Side-chain swaps in an antibody Fv modelled against a DUF4440 protein

Target, a DUF4440 domain-containing protein from Betaproteobacteria: MKRRAALLNLALLPLAASAQVRLRSQTMTRLVRRFLDLETALIDALRDRDGAAAGRLLSEDFEQRDAAHPGEPIPRAEWLAAALGQWPGETWLEQMAVHDRGDTMLVSFLARPSAGPARFLVDVWVRAGDGWRLQVRYSSP

Starting Fv: VH: EVQLQQPGPVLVKPGPSVKISCKASGFIFRYNTMHWVKQSHGKSLEWIGLVYPRYGLIYYNQQFKGKATLTVDTSSSTAYMDLNSLTSEDSAVYYCTREKRGKYGFDVWGTGTTVTVSS VL: QIVLTQSPALMAASPGEKVTITCSVSSSISKYDLHWYQQKSETSPKPWIYGTSKLASGVPVRFSGSGSGTSYSLTISSMEAEDAATYYCQQDYDDPLTFGGGTKLEIK

Predicted starting complex, target first:
């Protein structure tokens, strides 16, 4: 019985796509833009396994509280160990609101990963010198 | 080395548009906010607007809405500004500048592009 | 919008003199949102002082900044010839971001 030779392997040359990003024009407060930047910096540091960058954004007493286990806070060291490299690919932050309490900022948003369900987060940021540190995160789910 | 490279001086006639580039190097382009600033002769610095490449978002100073159009090409780490309907009032030096993620102030400035609009 | 008024618009100082440049802000802002830039003729502005009092990299220690609320200043403890430049204050507390009109400092 005669077998046909497999068809040639067609090598697709990678084409570097130089594409101009389409920008959405929208109104944001300066405060929302600032905390969008800080929250994104944290998420990207975790994705990139940059523990030093992530740690600089957290207060020493940072904890997370989850709706699933409300009486069991996740302390800073445990949170960092679990979160580094565990974040899905690109994560988008949507529908951000900031409640200004002076030296404390309450930041709420949807965190939408590239795969899986969005999470509603409420982040409590406290002023630390000329910057801000995340002190508490509340997650739902 | 962190740099923002802009083209050299341009001379244009009133009416058409001009597109000014800002090529970034030495940092992660999409993690940073890029701003544009105008400096007219005899006037101070005026903020035009910003882009957030990470989210594809822009925000304009209302004074420049309709005059300037900001865009980015993330694959080439380049920001662009188009100035339309050119008049002599658009003659100025235009800078791109960076606001580093999570910091305050403009820490890196472009080389500047002098635009001269003459009849 | 927040208006920044610099004073004086133009001044000259001899080597060794103390120089003070002021930036008056039309409404109270956070001191962490007030910045200074140095610009020499035909060059781009340089970051000089940020957050009112923190010197940018490479800035001589004879420079200092202070202020809060609506009143901010840049001080040179002892003028040197290389300090001749135009100095701008800038706020990023609220939109639109705005700059002062500048203070041109000349050497006598």
């Amino acid at each position: 019985m005669k077998r046909r030779a497999a068809l040639l392997n067609l090598a697709l040359l990678p084409l570097a796509a130089s594409a101009q990003v389409r920008l959405r024009s929208q109104t944001m407060t300066r405060l929302v833009r600032r905390f969008l930047d800080l929250e994104t910096a944290l998420i990207d540091a975790l994705r990139d396994r940059d523990g030093a960058a992530a740690g600089r954004l957290l207060s020493e007493d940072f904890e997370q509280r989850d709706a699933a286990h409300p009486g069991e806070p996740i302390p800073r060291a445990e949170w960092l160990a679990a979160a580094l490299g565990q974040w899905p690919g690109e994560t988008w932050l949507e529908q951000m609101a900031v409640h200004d309490r002076g030296d404390t900022m309450l930041v709420s948003f949807l965190a939408r990963p590239s795969a899986g369900p969005a999470r509603f987060l409420v982040d409590v940021w406290v002023r630390a010198g000329d910057g801000w540190r995340l002190q508490v995160r509340y997650s739902s789910p | 080395e962190v740099q923002l490279q802009q083209p050299g001086p341009v001379l244009v006639k009133p009416g058409p548009s001009v597109k000014i580039s800002c090529k970034a190097s030495g940092f992660i382009f999409r993690y940073n906010t890029m701003h544009w600033v105008k400096q007219s002769h005899g006037k101070s610095l005026e903020w035009i607007g910003l882009v957030y490449p990470r989210y594809g978002l822009i925000y304009y100073n209302q004074q420049f809405k309709g005059k300037a159009t900001l865009t980015v090409d993330t694959s080439s780490s380049t920001a662009y500004m188009d100035l339309n309907s050119l008049t002599s009032e658009d003659s100025a030096v235009y800078y791109c500048t960076r606001e580093k993620r999570g910091k305050y102030g403009f820490d890196v400035w472009g080389t500047g592009t002098t635009v001269t609009v003459s009849s | 919008q927040i208006v920044l008024t610099q004073s004086p618009a133009l001044m000259a100082a001899s080597p060794g003199e103390k120089v003070t440049i002021t930036c008056s802000v039309s409404s109270s802002i956070s001191k962490y949102d007030l910045h200074w830039y140095q610009q020499k003729s035909e060059t781009s502005p340089k970051p000089w002082i940020y957050g009112t009092s923190k010197l940018a990299s490479g800035v001589p220690v004879r420079f200092s900044g202070s202020g809060s609320g609506t009143s901010y200043s840049l001080t040179i403890s002892s003028m040197e010839a290389e300090d001749a430049a135009t100095y701008y204050c800038q706020q990023d507390y609220d939109d639109p971001l705005t700059f002062g009109g500048g203070t041109k400092l000349e050497i006598k």

The site is a highly charged helical surface, with basic Arg30, Arg33 and Arg34 followed by Leu36, Asp37, Thr40, Ala41, Asp44, Arg47 and Asp48. Loops and the strand residues Arg127 and Trp132 border it. Antibody residues carry H: (heavy) or L: (light) and are numbered sequentially along each chain; unprefixed residues belong to the target. Each variant is compared with the parent, the best design so far. All structures and effects on binding are computed, not measured.

(1) H:Tyr104Phe/L:Asp92Ala/L:Asp95Arg ranks far worse than the starting design. In the parent, H:Tyr104 hydrogen-bonds to Arg34 and Trp132, L:Asp92 forms salt bridges with Arg30 and Arg34, and L:Asp95 pairs with Arg33. The variant has no reliable pose. Removing a hydroxyl and both acids, while adding a positive charge, probably suits this basic patch poorly.

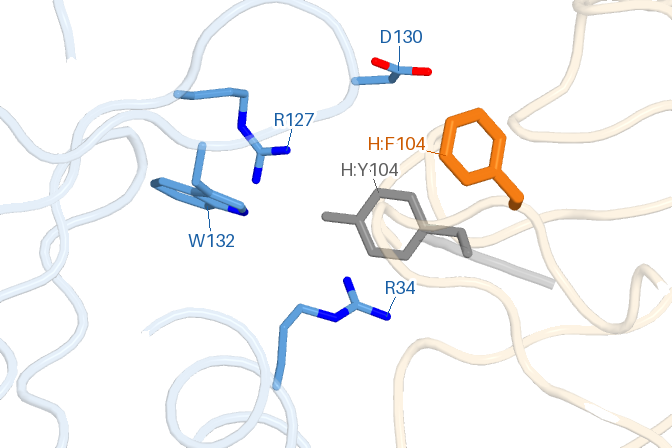
H:Tyr104Phe, laid onto the parent's pose near Arg34 and Trp132, with the old side chain gray, the new one orange and target residues blue. The close-ups each come from a single predicted structure, whose polar contacts are dashed; the text counts only contacts that most of the models share.

(2) H:Tyr104Leu/L:Tyr32Glu is predicted to bind much worse, and the model cannot place it confidently. Leucine cannot make the side-chain hydrogen bonds of H:Tyr104. L:Tyr32 rests against Arg127 and Asp130, where glutamate would replace a broad ring with a charge that Asp130 might repel. Either swap could be responsible.

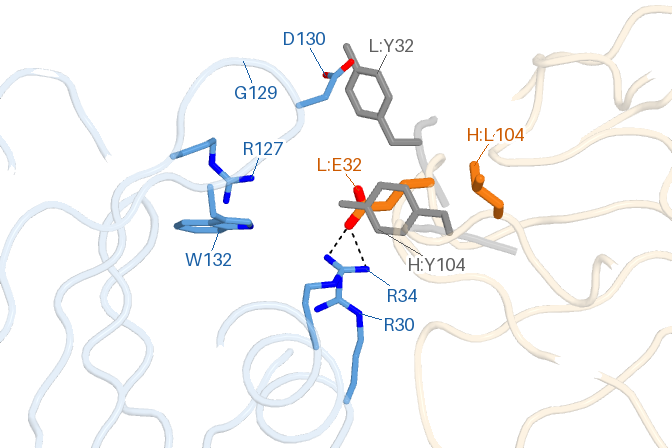
L:Tyr32Glu and H:Tyr104Leu, with Arg34, Arg127, Asp130 and Trp132.

(3) H:Tyr31Asn/H:Leu50Ile/H:Leu57Ile is predicted to be highly damaging. The parent's H:Tyr31 lies on Asp44 and hydrogen-bonds to Arg47 and Asp48, while H:Leu50 and H:Leu57 touch Arg33 and Arg24. Asparagine may be too short, and isoleucine's branching may alter the packing, but no dependable pose is available to check either idea.

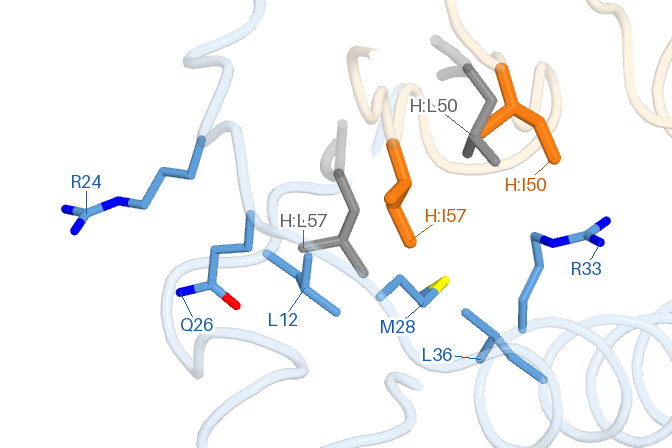
H:Leu57Ile and H:Leu50Ile, with Arg24, Met28 and Arg33.

(4) H:Arg101Phe/L:Asp95Leu also ranks far below the parent. H:Arg101, in CDR-H3, stretches across Asp37, Thr40 and Ala41 to form a salt bridge with Asp44. Hydrophobic replacements can supply neither that bridge nor the one from L:Asp95 to Arg33, which may be why the variant finds no convincing pose.

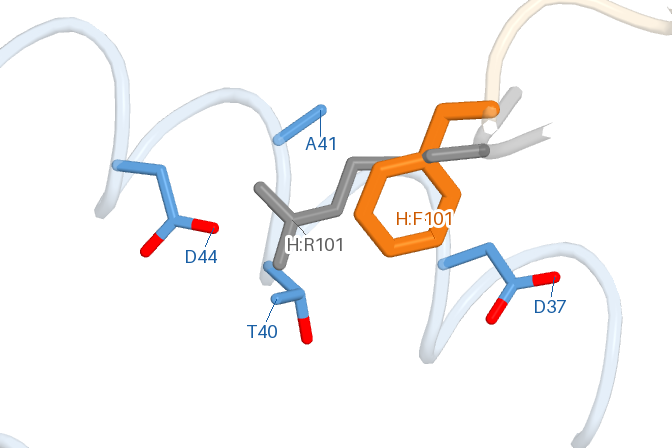
H:Arg101Phe, with Asp37, Thr40, Ala41 and Asp44.

(5) For H:Arg30Phe/H:Leu50Tyr/H:Leu57Ser, predicted binding is much worse, and the pose is unresolved. H:Arg30 has mixed contacts in the parent, pairing with Glu90 but sitting near the like-charged Arg47. The other swaps put a larger side chain where leucine meets Arg33 and a smaller one where it meets Arg24. The contacts do not single out a cause.

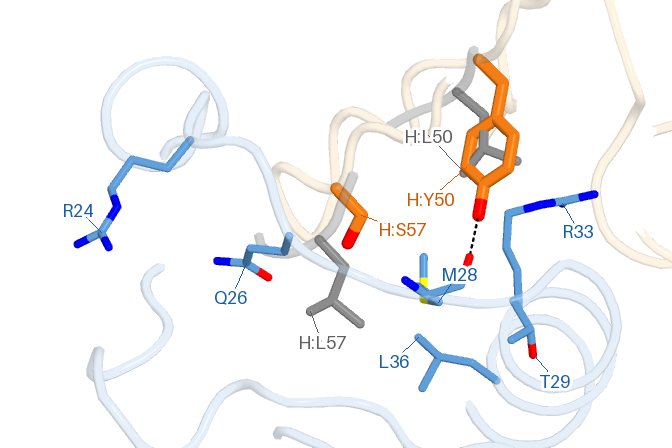
H:Leu57Ser and H:Leu50Tyr, with Arg24, Met28 and Arg33.

(6) H:Arg101His/L:Lys54Leu/L:Asp95Glu ranks worse. The pose shifts, and histidine still contacts Asp37 and Ala41 but loses the bridge to Asp44, a plausible cost. L:Glu95 preserves the pairing with Arg33, which H:Glu99 now joins, and L:Leu54 settles against Asp130. These gains do not make up the difference.

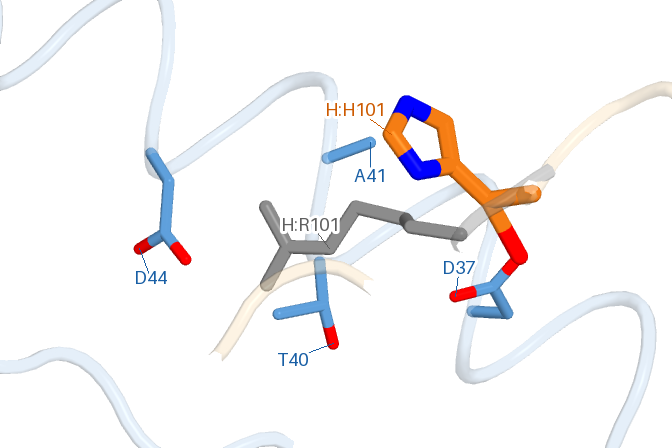
H:Arg101His, with Asp37, Ala41 and Asp44.

(7) H:Tyr52Arg/H:Tyr55Phe is predicted to bind better and becomes the parent. Where H:Tyr52 leaned on Leu36, arginine forms a salt bridge with Asp37, lies along Arg33 and hydrogen-bonds to its backbone. H:Phe55 gives up the hydrogen bond to Thr40 and sits among Val21, Leu23 and Leu36. The pose shifts, costing H:Arg54 its bridge to Glu90. Both CDR-H2 swaps appear to suit their surroundings, a cation beside an acid and a nonpolar ring in a hydrophobic patch.

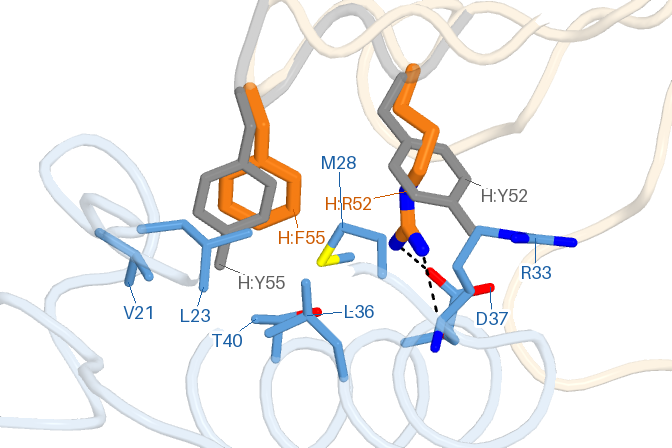
H:Tyr55Phe and H:Tyr52Arg, with the old binder laid onto the new pose beside Val21, Leu23, Arg33, Leu36 and Asp37.

(8) H:Leu57Asp/H:Lys103Glu/L:Tyr93Lys ranks better still, and all three swaps are kept. Position H:57 exchanges contact with Met28 for Leu23. H:Glu103 makes a backbone hydrogen bond to Arg34, where lysine had no stable contact, and L:Lys93 only grazes Arg30, as tyrosine did. Elsewhere, H:Tyr31 regains its bond to Asp48, and H:Arg54 and H:Phe55 close onto Thr40. The benefit may come from this broader adjustment, since the new side chains do little directly.

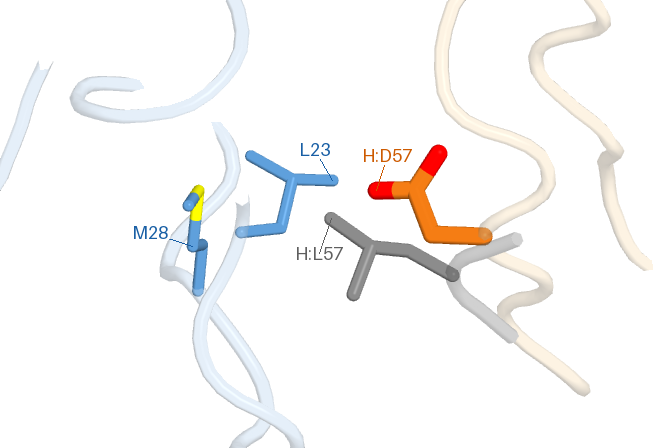
H:Leu57Asp, with Leu23 and Met28.

(9) H:Tyr31Lys/H:Arg52Tyr is predicted to be strongly damaging. H:Lys31 gains a salt bridge to Asp48 but lacks tyrosine's hydrogen bond to Arg47. The restored H:Tyr52 hydrogen-bonds to Asp37, without arginine's charge pairing or its hold on Arg33, and H:Phe55 loses Val21. This is consistent with a preference for arginine at H:52, although the reversal is not tested alone.

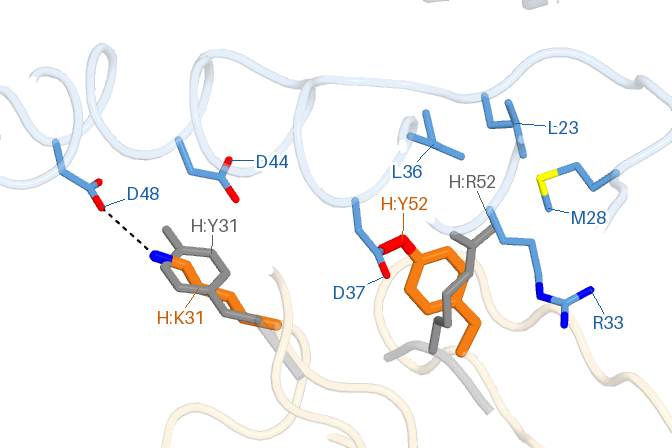
H:Arg52Tyr and H:Tyr31Lys, with Arg33, Asp37, Asp44 and Asp48.

(10) H:Tyr31His/H:Thr33Lys/H:Arg54Asp is predicted to bind worse. Histidine scarcely reaches Asp44 and loses the bonds to Arg47 and Asp48. H:Asp54 cannot maintain arginine's bridge to Asp44, though H:Arg30 takes up that role. H:Lys33 pairs with Asp37 but approaches the like-charged Arg30, and H:Arg52 lets go of Arg33. The new charge pairs apparently fail to offset the losses.

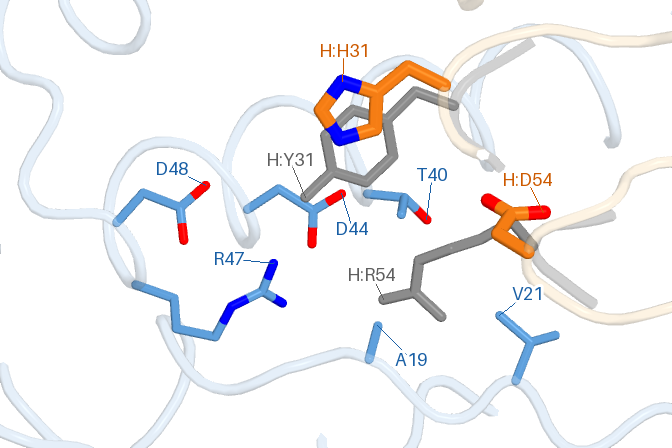
H:Arg54Asp and H:Tyr31His, with Thr40, Asp44, Arg47 and Asp48.

(11) H:Arg30Thr/H:Thr33Asn/H:Lys100Gln is predicted to be advantageous and is the new parent. H:Thr30 makes no lasting contact but removes a positive charge near Arg47. H:Asn33 hydrogen-bonds to Asp37, which threonine hardly touched, and neither side chain at H:100 engages the target consistently. Reduced repulsion and the neutral hydrogen bond may together outweigh the loss of H:Tyr59's bond to the Met28 backbone.

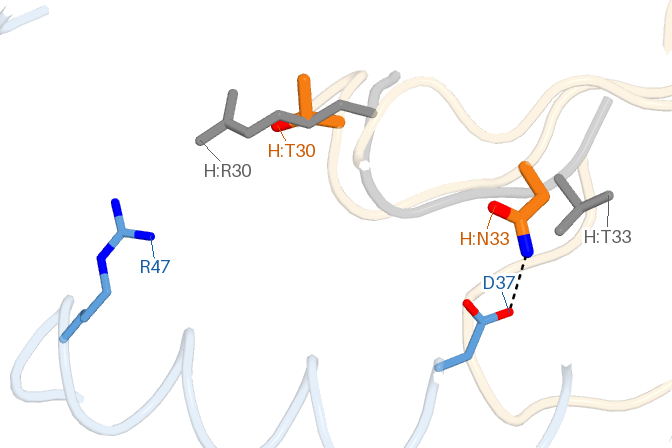
H:Thr33Asn and H:Arg30Thr, with Asp37 and Arg47.

(12) H:Arg101Tyr/H:Tyr104Trp/L:Asp95Ala ranks far worse, with no trustworthy pose. It removes the charges that pair with Asp44 and Arg33, and puts a bulkier ring where H:Tyr104 fits against Arg34 and bonds to Trp132. Lost charge pairing and crowding are both possible explanations.

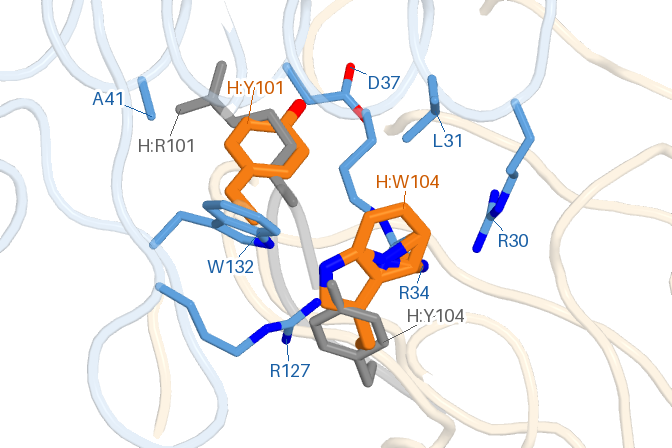
H:Tyr104Trp and H:Arg101Tyr, with Arg34, Asp37, Ala41 and Trp132.

(13) Much worse binding is predicted for H:Phe55Leu/H:Tyr59Glu/H:Arg101Ser, whose placement is also uncertain. In the parent, H:Phe55 covers Ala19, Val21, Leu36 and Thr40, and H:Tyr59 lies against Met28 and Arg33. All three replacements are smaller, and serine cannot form a salt bridge with Asp44, so the variant probably sacrifices both packing and charge pairing.

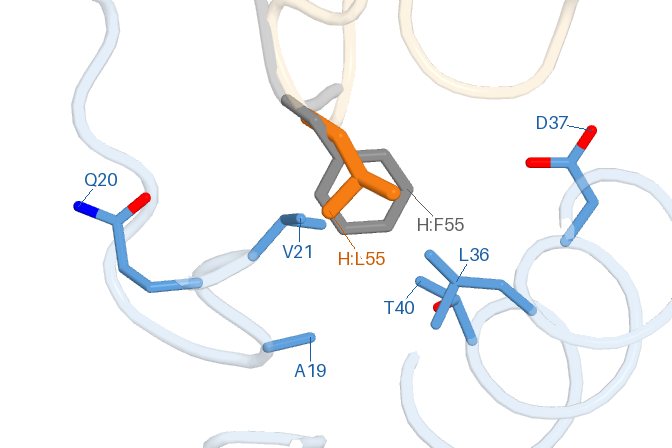
H:Phe55Leu, laid onto the parent's pose near Ala19, Val21, Leu36 and Thr40.

(14) H:Leu50Phe/H:Tyr59Lys/H:Arg101Tyr falls far below the parent in rank. H:Phe50 gains packing on Arg33, but H:Lys59 replaces an aromatic contact with a like charge beside that arginine. H:Tyr101 touches Asp37 and Ala41 without pairing with Asp44. H:Arg52 also loses Arg33, and H:Phe55 loses Leu36, suggesting a wider disturbance of CDR-H2.

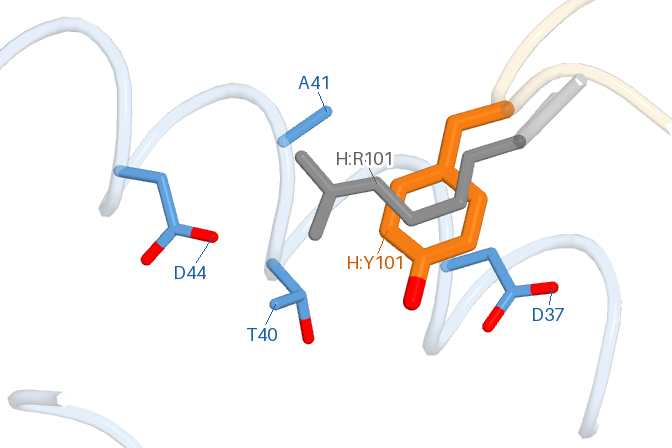
H:Arg101Tyr, with Asp37, Ala41 and Asp44.

(15) H:Arg101Lys/L:Ser30His/L:Leu97Gln is predicted to bind far worse. Lysine keeps the Asp44 bridge and adds a hydrogen bond to Thr40, while L:His30 meets Gly102 and Arg127. However, L:Gln97 only brushes Arg30, which leucine pressed against, and the backbone-mediated bonds from H:Arg52 to Arg33 and from H:Glu103 to Arg34 disappear. These losses may contribute, but they do not clearly explain so large a drop. Keeping a positive charge at H:101 is evidently not sufficient.

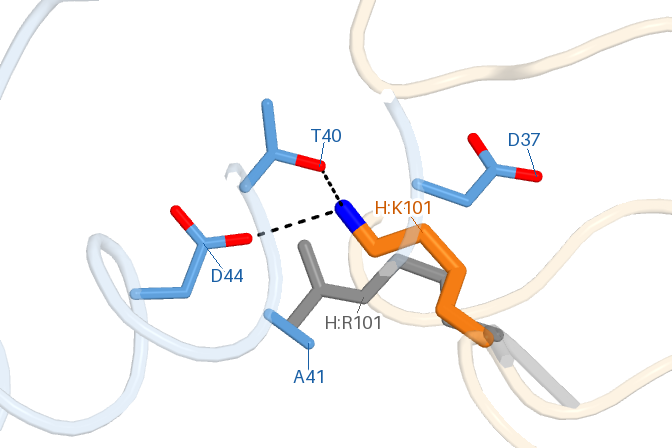
H:Arg101Lys, with Asp37, Thr40, Ala41 and Asp44.

The best design is variant 11, which also carries the swaps from variants 7 and 8. It ranks far better than the start, and its modelled interface is confident.

Final Fv: VH: EVQLQQPGPVLVKPGPSVKISCKASGFIFTYNNMHWVKQSHGKSLEWIGLVRPRFGDIYYNQQFKGKATLTVDTSSSTAYMDLNSLTSEDSAVYYCTREQRGEYGFDVWGTGTTVTVSS VL: QIVLTQSPALMAASPGEKVTITCSVSSSISKYDLHWYQQKSETSPKPWIYGTSKLASGVPVRFSGSGSGTSYSLTISSMEAEDAATYYCQQDKDDPLTFGGGTKLEIK

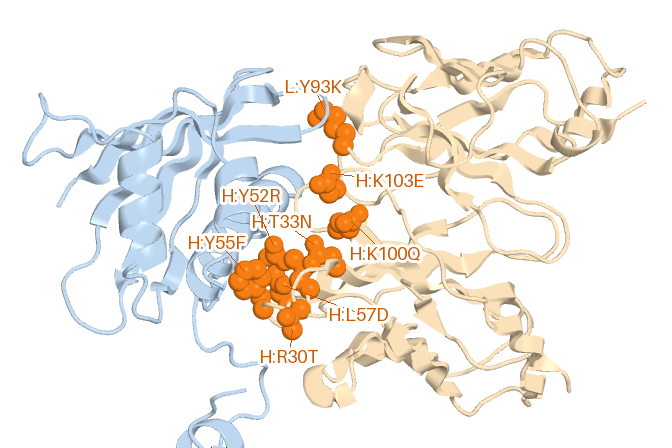
The final complex, with the target pale blue, the binder pale orange and the side chains that differ from the start as orange spheres.

The predictions favor a binder that matches charge locally along the helical surface, though every swap was tested in combination, so individual preferences remain inferences. The basic end calls for acids, with L:Asp92 and H:Glu99 at Arg30 and L:Asp95 at Arg33. The acidic stretch calls for long cations, with H:Arg52 at Asp37 and H:Arg54 and H:Arg101 at Asp44, supported by the neutral donor H:Asn33 at Asp37.

The favored packing is largely aromatic. H:Phe55 covers the hydrophobic patch around Val21 and Leu36, while tyrosines serve at H:31 (Asp44, Asp48), H:59 (Met28, Arg33), H:104 (Arg34, Trp132) and L:32 (Arg127, Asp130). L:Leu97 adds nonpolar contact with Arg30.

The predictions argue against replacing H:Arg101, H:Tyr31 or H:Tyr104, since every variant that does so ranks worse, even with a similar side chain. They also disfavor stripping the light-chain acids, adding positive charge beside Arg30 or Arg33, and gaining a salt bridge at the expense of established packing and hydrogen bonds.